Engineer: The target is a BrnT family toxin from a Chloroflexota bacterium, and the site is a largely helical patch with neighbouring strands and loops.

Target sequence: MSRYDWDQEKARVNLAKHGVSFEDAETVPGSGLARWAPDPLGHNDSARFVITGYSARGVLLVVVTSEHGPRPRIISARRATKREQHAYEARP

Starting antibody Fv: VH: QVQLQQSGAEVMKPGASVKISCKGTGYTFEHSVMEWVKQRPGHGLERIGEIDMYTGVLNYNEKFRGKATFTADKSSKTAYMQLSSLTSEDSAVYYCAREDEQDNAMDYWGQGTSVTVSS VL: DVLMTQTPLSLPVSLGDQASISCRSSQSLLRKSGNIYLEWYLQKPGQSPKLLIYKVSNRASGVPDRFSGSGSGTDFTLKISRVEAEDLGVYYCFQDSPNSATFGGGTKLEIK

Backbone model:
Amino acid sequence: MSRYDWDQEKARVNLAKHGVSFEDAETVPGSGLARWAPDPLGHNDSARFVITGYSARGVLLVVVTSEHGPRPRIISARRATKREQHAYEARP
Amino acid sequence: QVQLQQSGAEVMKPGASVKISCKGTGYTFEHSVMEWVKQRPGHGLERIGEIDMYTGVLNYNEKFRGKATFTADKSSKTAYMQLSSLTSEDSAVYYCAREDEQDNAMDYWGQGTSVTVSS
Amino acid sequence: DVLMTQTPLSLPVSLGDQASISCRSSQSLLRKSGNIYLEWYLQKPGQSPKLLIYKVSNRASGVPDRFSGSGSGTDFTLKISRVEAEDLGVYYCFQDSPNSATFGGGTKLEIK
């Protein structure tokens, strides 16, 4: 069952731009090894987070969420960079 | 279509500084990583470092720390590399290359910028 | 730093031959995730480098299937099953690790 909301047009744009579906991205925040950090670009939304973790399809993703409102929303999702992969893999 | 367009060739004197530009079009520049690579004749390819446009984080090969400085202008979609205190060892072709989101590798490269340091 | 040693330095071939290029790292490239960030690039005469292989064995978009990569740990190989004229140039391996990202010295593939 989906735990995240999103704008369908943003999902379509994200898929075209990054090749990542929000359906795959929503599997990241609940993973036991996901890393949460405040979004550096979230100037108008202090509960906006960047979440790095493996999706259910085994892809390391960077997912931006907004935690305001009755349900969290996915704002964007992309594959992790090599530097981000190294940082993720260096965790204890 | 992804394109990386670099600035033109430079002939410089020892001790000077040079700034090379790399304009990226056809993709989301501001959410990307730009790599910089040096190629001296007879020495092959040498990675200088990278700039992450999203986070602003810089990563330098230690050999180039203090020699190379990365900056970017997101509004013009242009990354820059400045080389300081030029010597003949800095005479090379310099490439920019983007890191592809799908492959996480340098899939598009600029045409190269030749820097010649002459005494 | 992780040193990458390519052999041979020069590889003369006839068109249609199989070619094999070796790349060895000074330490294991295996990450605890199971990933190995090892890539192969071709630089044709007068051109910028072009990505061939990423993560040891995955062909980049548009790369013919006559190119294959393999290896593990410290030993990696690029094979070209049937060399064509457009395959000539210098091949570089590249590794990316947390504190080091380095190219091999290059292998020039050329006609006998």

Analyst: All structures and outcomes here are predictions, with no binding measured. Antibody residues carry H: or L: for heavy or light, numbered sequentially along each chain; unprefixed residues are the target's.

Engineer: What does H:Tyr54→Leu + L:Arg31→Tyr do?

Analyst: It makes a far poorer predicted binder. In the parent, our running best, H:Tyr54 in CDR-H2 hydrogen-bonds to Asp39 and rests against Pro40 and Leu41, while L:Arg31 in CDR-L1 meets Glu89. The variant has no reliable placement, perhaps because that hydroxyl and positive charge are gone.

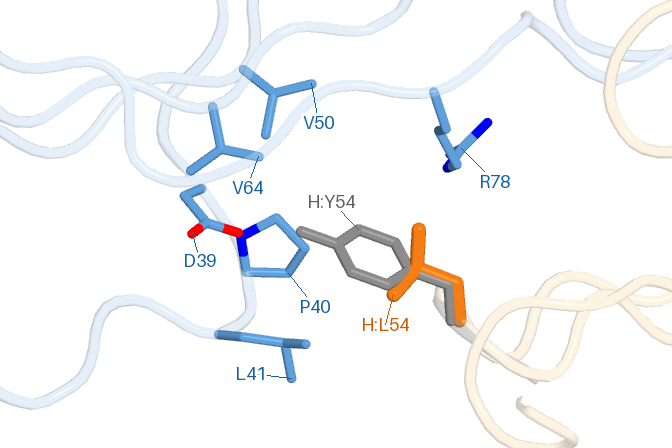
H:Tyr54→Leu overlaid on the parent's pose near Asp39, Pro40 and Leu41, with the old side chain gray, the new orange and target residues blue. Throughout, dashed lines are the polar contacts of just the one model drawn; a bond that most other predictions lack is treated as absent in the text.

Engineer: And H:Tyr54→Arg + L:Asp96→Asn?

Analyst: That is predicted to diminish binding sharply, leaving the pose uncertain. L:Asp96 in CDR-L3 forms salt bridges with Lys82 and Arg83 and hydrogen-bonds to His86. Neutral asparagine cannot keep those bridges, though losing the tyrosine may also matter.

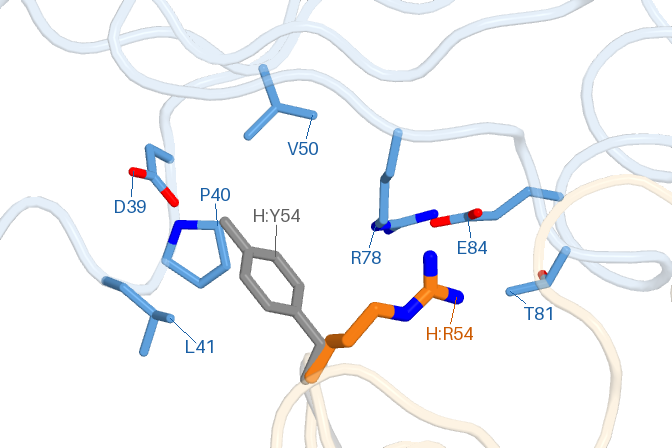
H:Tyr54→Arg overlaid on the parent's pose near Asp39, Leu41 and Arg78.

Engineer: What about H:Gln102→Asp + H:Asn104→Gly, in CDR-H3?

Analyst: It is much less likely to bind, by the model. H:Gln102 only grazes the target, but H:Asn104 hydrogen-bonds to the Ala80 backbone and lies against Lys82. Glycine removes that side chain and may loosen the loop.

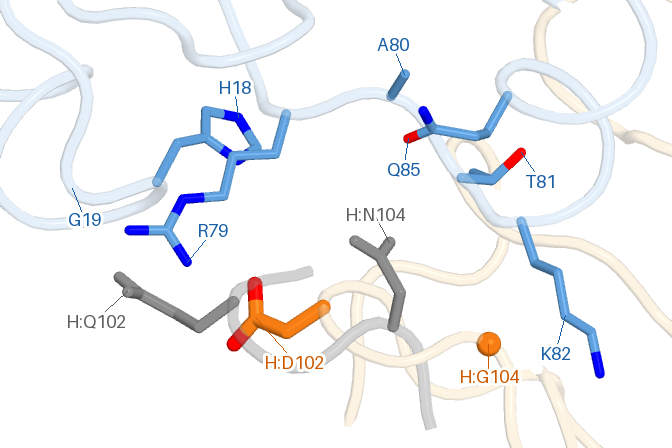
H:Gln102→Asp + H:Asn104→Gly with His18, Arg79, Ala80 and Lys82.

Engineer: How does L:Phe94→Tyr + L:Asp96→Phe fare?

Analyst: It is a much poorer predicted binder, with no dependable pose. L:Phe94 only brushes Lys82, while the other change puts an uncharged ring where aspartate pairs with Lys82 and Arg83.

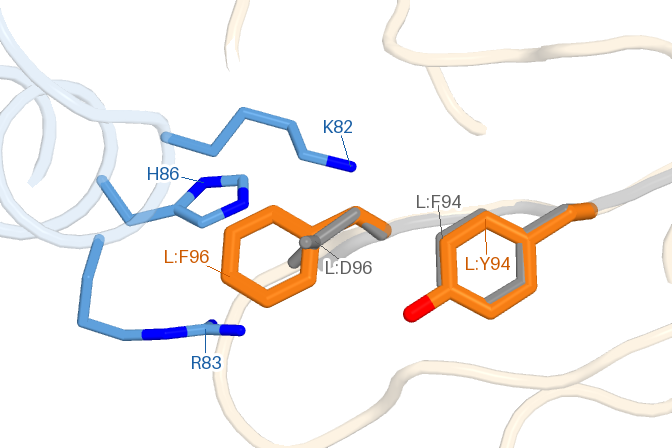
L:Phe94→Tyr + L:Asp96→Phe overlaid on the parent's pose beside Lys82, Arg83 and His86.

Engineer: And H:His31→Asp + H:Tyr54→Gln?

Analyst: This is predicted to boost binding, and becomes the parent. In CDR-H1, a histidine with marginal contact gives way to an aspartate that salt-bridges Lys17. H:Gln54 trades the tyrosine's contacts for a hydrogen bond to Arg78. Both offer oxygens to basic side chains, so either could explain the gain.

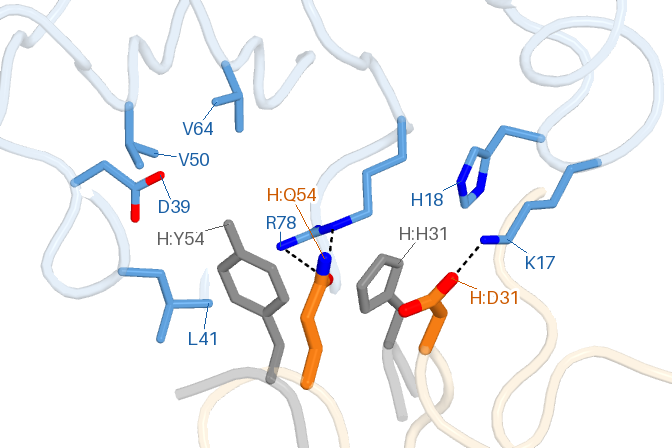
H:His31→Asp + H:Tyr54→Gln with Lys17, His18 and Arg78.

Engineer: What follows from H:Val57→Ile + L:Ser97→Thr?

Analyst: It is a better predicted binder, so both changes carry forward. Neither residue at H:57 in CDR-H2 makes steady target contact. L:Ser97 skims Arg83 and His86, and threonine skims only His86. The contacts don't explain this gain.

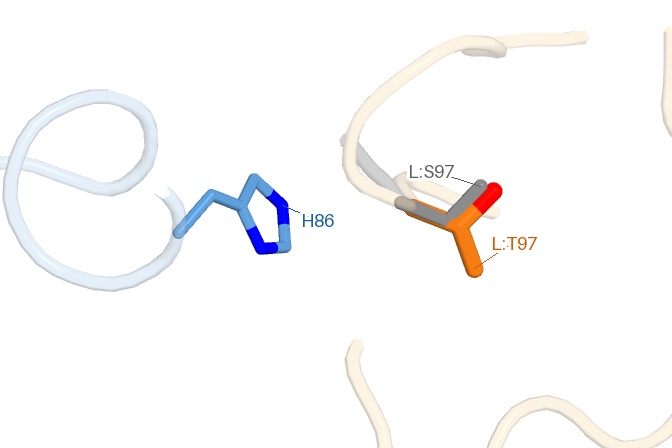
L:Ser97→Thr beside His86.

Engineer: What about H:Glu50→Arg + L:Asp96→Tyr?

Analyst: By the model, it is far less likely to bind and cannot be placed reliably. H:Glu50 in CDR-H2 and L:Asp96 both contact Arg83. Removing both acids and adding a positive charge plausibly repels it.

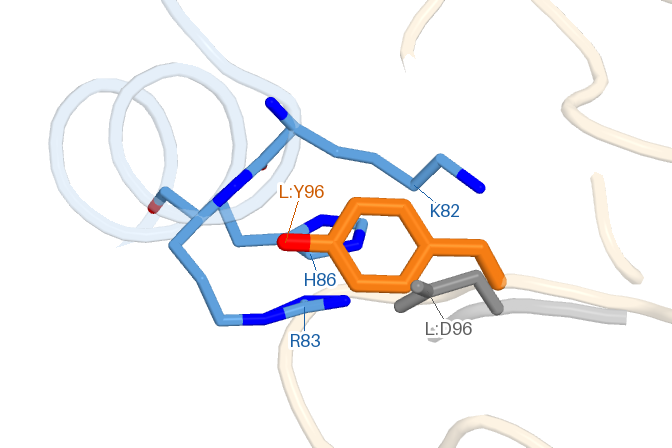
L:Asp96→Tyr overlaid on the parent's pose beside Lys82, Arg83 and His86.

Engineer: And H:Asp31→Leu + H:Glu101→Tyr?

Analyst: The pair is predicted to diminish binding greatly, with no settled pose. H:Asp31 pairs with Lys17, and H:Glu101 in CDR-H3 hydrogen-bonds to His18. More hydrophobic replacements probably suit this polar patch badly.

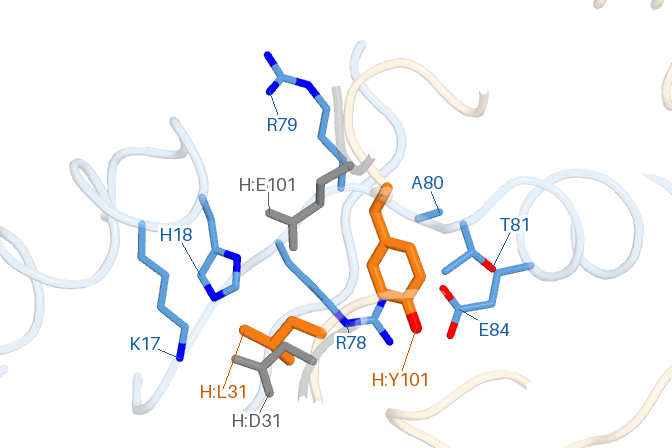
H:Asp31→Leu + H:Glu101→Tyr overlaid on the parent's pose near Lys17, His18 and Arg78.

Engineer: How about H:Asp52→Asn + H:Asp103→Ser?

Analyst: This variant is more likely to bind, by the model, and becomes the parent. H:Asp52 in CDR-H2 sits close to the similarly charged Glu84; asparagine lightly touches Thr81 and Glu84, probably easing repulsion. H:103 in CDR-H3 has no steady contact before or after, but could contribute indirectly. The gain comes despite L:Tyr37 losing its hydrogen bond to Gln85.

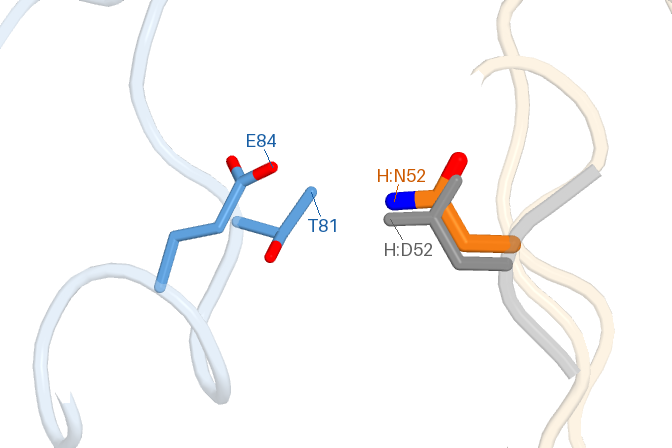
H:Asp52→Asn beside Thr81 and Glu84.

Engineer: What does H:Gln54→Tyr + H:Glu99→Leu do?

Analyst: It gives a poorer predicted binder. The restored tyrosine leans on Arg78 without glutamine's hydrogen bond. H:Glu99 in CDR-H3 contacts Thr81 and Lys82 and hydrogen-bonds to the latter's backbone, whereas leucine hardly reaches Lys82. New contacts from H:Asn104 to both residues apparently don't compensate.

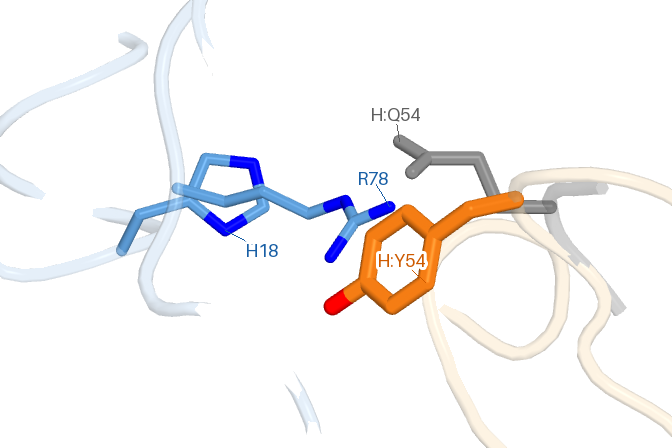
H:Gln54→Tyr with His18 and Arg78.

Engineer: And H:Asp31→Glu + L:Asp96→Tyr?

Analyst: That is predicted to diminish binding. H:Glu31 keeps the Lys17 bridge and hydrogen-bonds to His18. L:Tyr96 still lies against Lys82 and Arg83, but the salt bridges and His86 hydrogen bond disappear, suggesting that bulk cannot replace charge there.

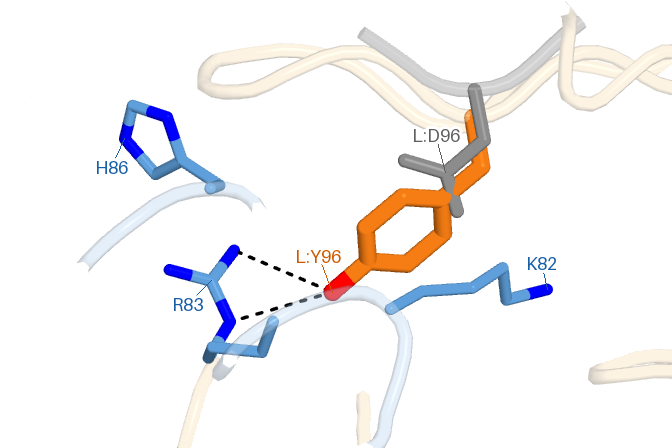
L:Asp96→Tyr with Lys82, Arg83 and His86.

Engineer: What about H:Val33→Tyr + L:Pro98→His?

Analyst: It is a far poorer predicted binder, without a trustworthy pose. H:Val33 in CDR-H1 sits against Thr81, and L:Pro98 in CDR-L3 against His86. Larger residues may crowd these contacts, and losing proline may reshape its loop.

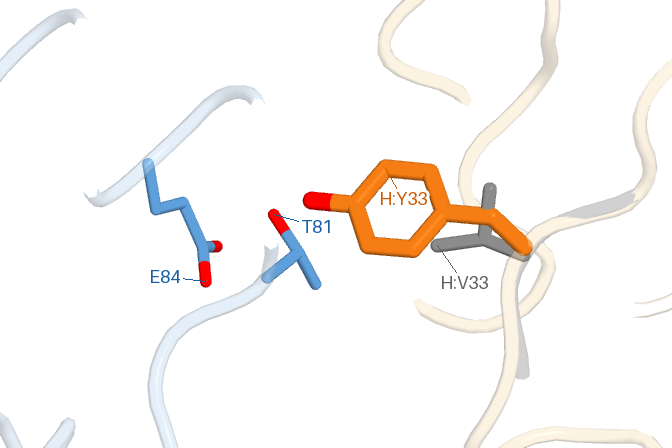
H:Val33→Tyr overlaid on the parent's pose near Thr81 and Glu84.

Engineer: How does H:Asn59→Asp + H:Glu99→Lys fare?

Analyst: The model finds it much less likely to bind, and its placement is uncertain. H:Asn59 in CDR-H2 touches Arg83, where an acid looks reasonable. However, H:Lys99 would replace a hydrogen-bond acceptor with a positive charge beside Lys82, the likelier problem.

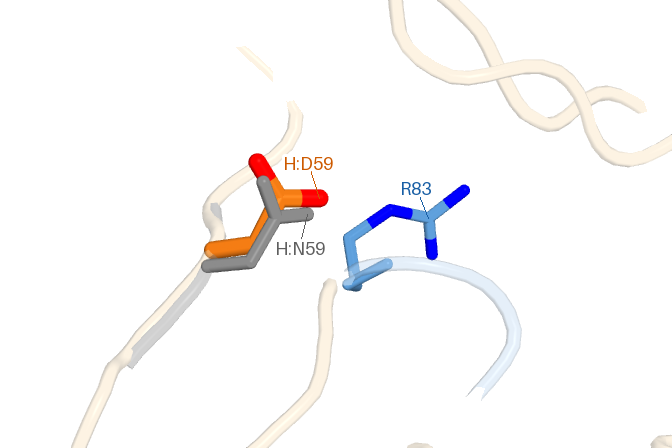
H:Asn59→Asp overlaid on the parent's pose beside Arg83.

Engineer: And H:Glu99→Phe + L:Ser33→Phe?

Analyst: These are predicted to diminish binding severely, with no clear pose. H:Glu99 hydrogen-bonds to the Lys82 backbone, and L:Ser33 in CDR-L1 to Glu89. Phenylalanine side chains cannot form those bonds and may not fit.

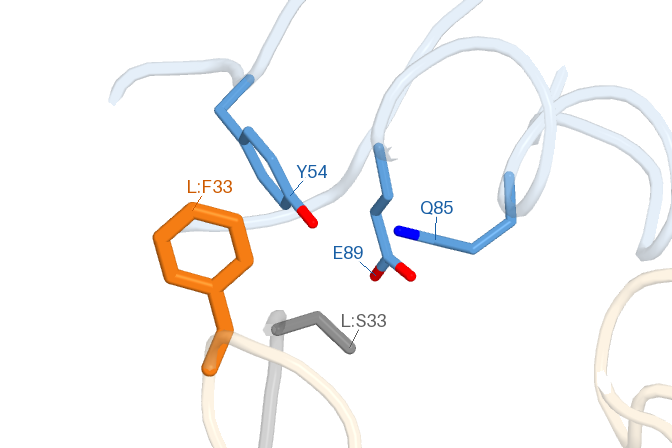
L:Ser33→Phe overlaid on the parent's pose near the target's Tyr54, Gln85 and Glu89.

Engineer: What does H:Val33→Ile + H:Asn59→Gln do?

Analyst: It yields a poorer predicted binder. The longer residues still meet Thr81 and Arg83, respectively, but H:Asp31 loses its packing against His18, as does H:Gln54 against Arg78. The added size may shift the fit.

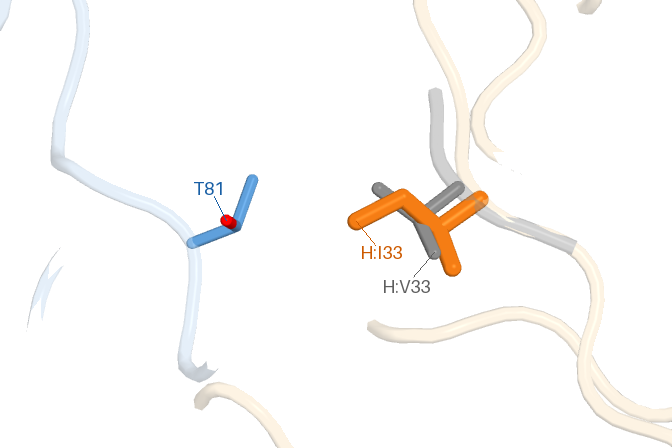
H:Val33→Ile beside Thr81.

Engineer: And L:Arg31→Lys + L:Phe94→Ile?

Analyst: It is far less likely to bind, by the model. L:Arg31 salt-bridges Glu89, whereas lysine only grazes it and His86, and L:Lys32 loses its hydrogen bond to the Glu89 backbone. L:Ile94 loses the ring's faint contact with Lys82, which now pairs with H:Glu35 but also lies near the positive H:Arg47. The interface seems to rearrange.

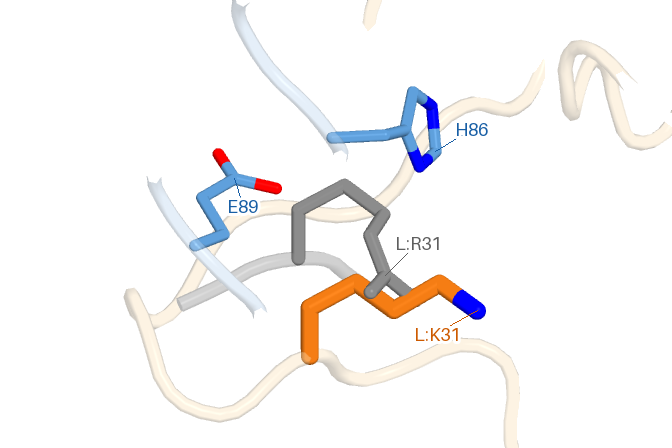
L:Arg31→Lys with His86 and Glu89.

Engineer: Which design comes out best overall?

Analyst: The one carrying H:His31→Asp + H:Asp52→Asn + H:Tyr54→Gln + H:Val57→Ile + H:Asp103→Ser + L:Ser97→Thr. It is a far better predicted binder than the start, with a confidently modelled interface.

Its sequence: VH: QVQLQQSGAEVMKPGASVKISCKGTGYTFEDSVMEWVKQRPGHGLERIGEINMQTGILNYNEKFRGKATFTADKSSKTAYMQLSSLTSEDSAVYYCAREDEQSNAMDYWGQGTSVTVSS VL: DVLMTQTPLSLPVSLGDQASISCRSSQSLLRKSGNIYLEWYLQKPGQSPKLLIYKVSNRASGVPDRFSGSGSGTDFTLKISRVEAEDLGVYYCFQDTPNSATFGGGTKLEIK

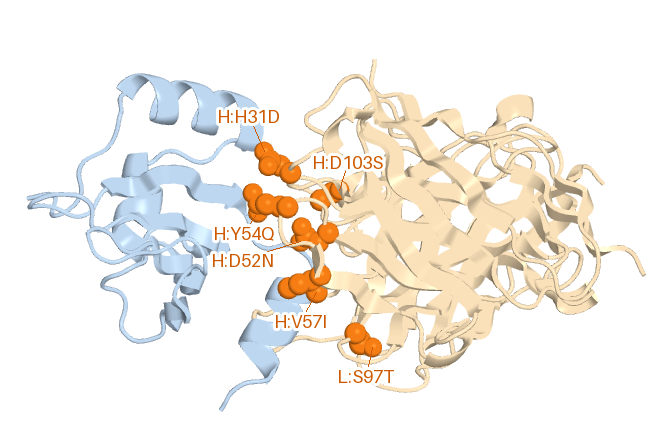
The whole final complex, with the target pale blue, the binder pale orange and side chains differing from the start as orange spheres.

Engineer: So what does this target want from a binder?

Analyst: The predictions favor acids around Lys82 and Arg83: L:Asp96, L:Glu39 and H:Glu50 for salt bridges, and H:Glu99 for the Lys82 backbone, with H:Asn104 alongside. On one flank they favor H:Asp31 facing Lys17, H:Glu101 facing His18 and H:Gln54 facing Arg78. Acidic target residues call for different partners: L:Arg31 and small, polar L:Ser33 at Glu89, and neutral H:Asn52 near Glu84. Compact H:Val33, H:Asn59 and L:Pro98 complete the fit.

They disfavor replacing the contacting acids with hydrophobic or positive residues, or enlarging the compact ones. Because every variant pairs two changes, each single-position preference remains an inference.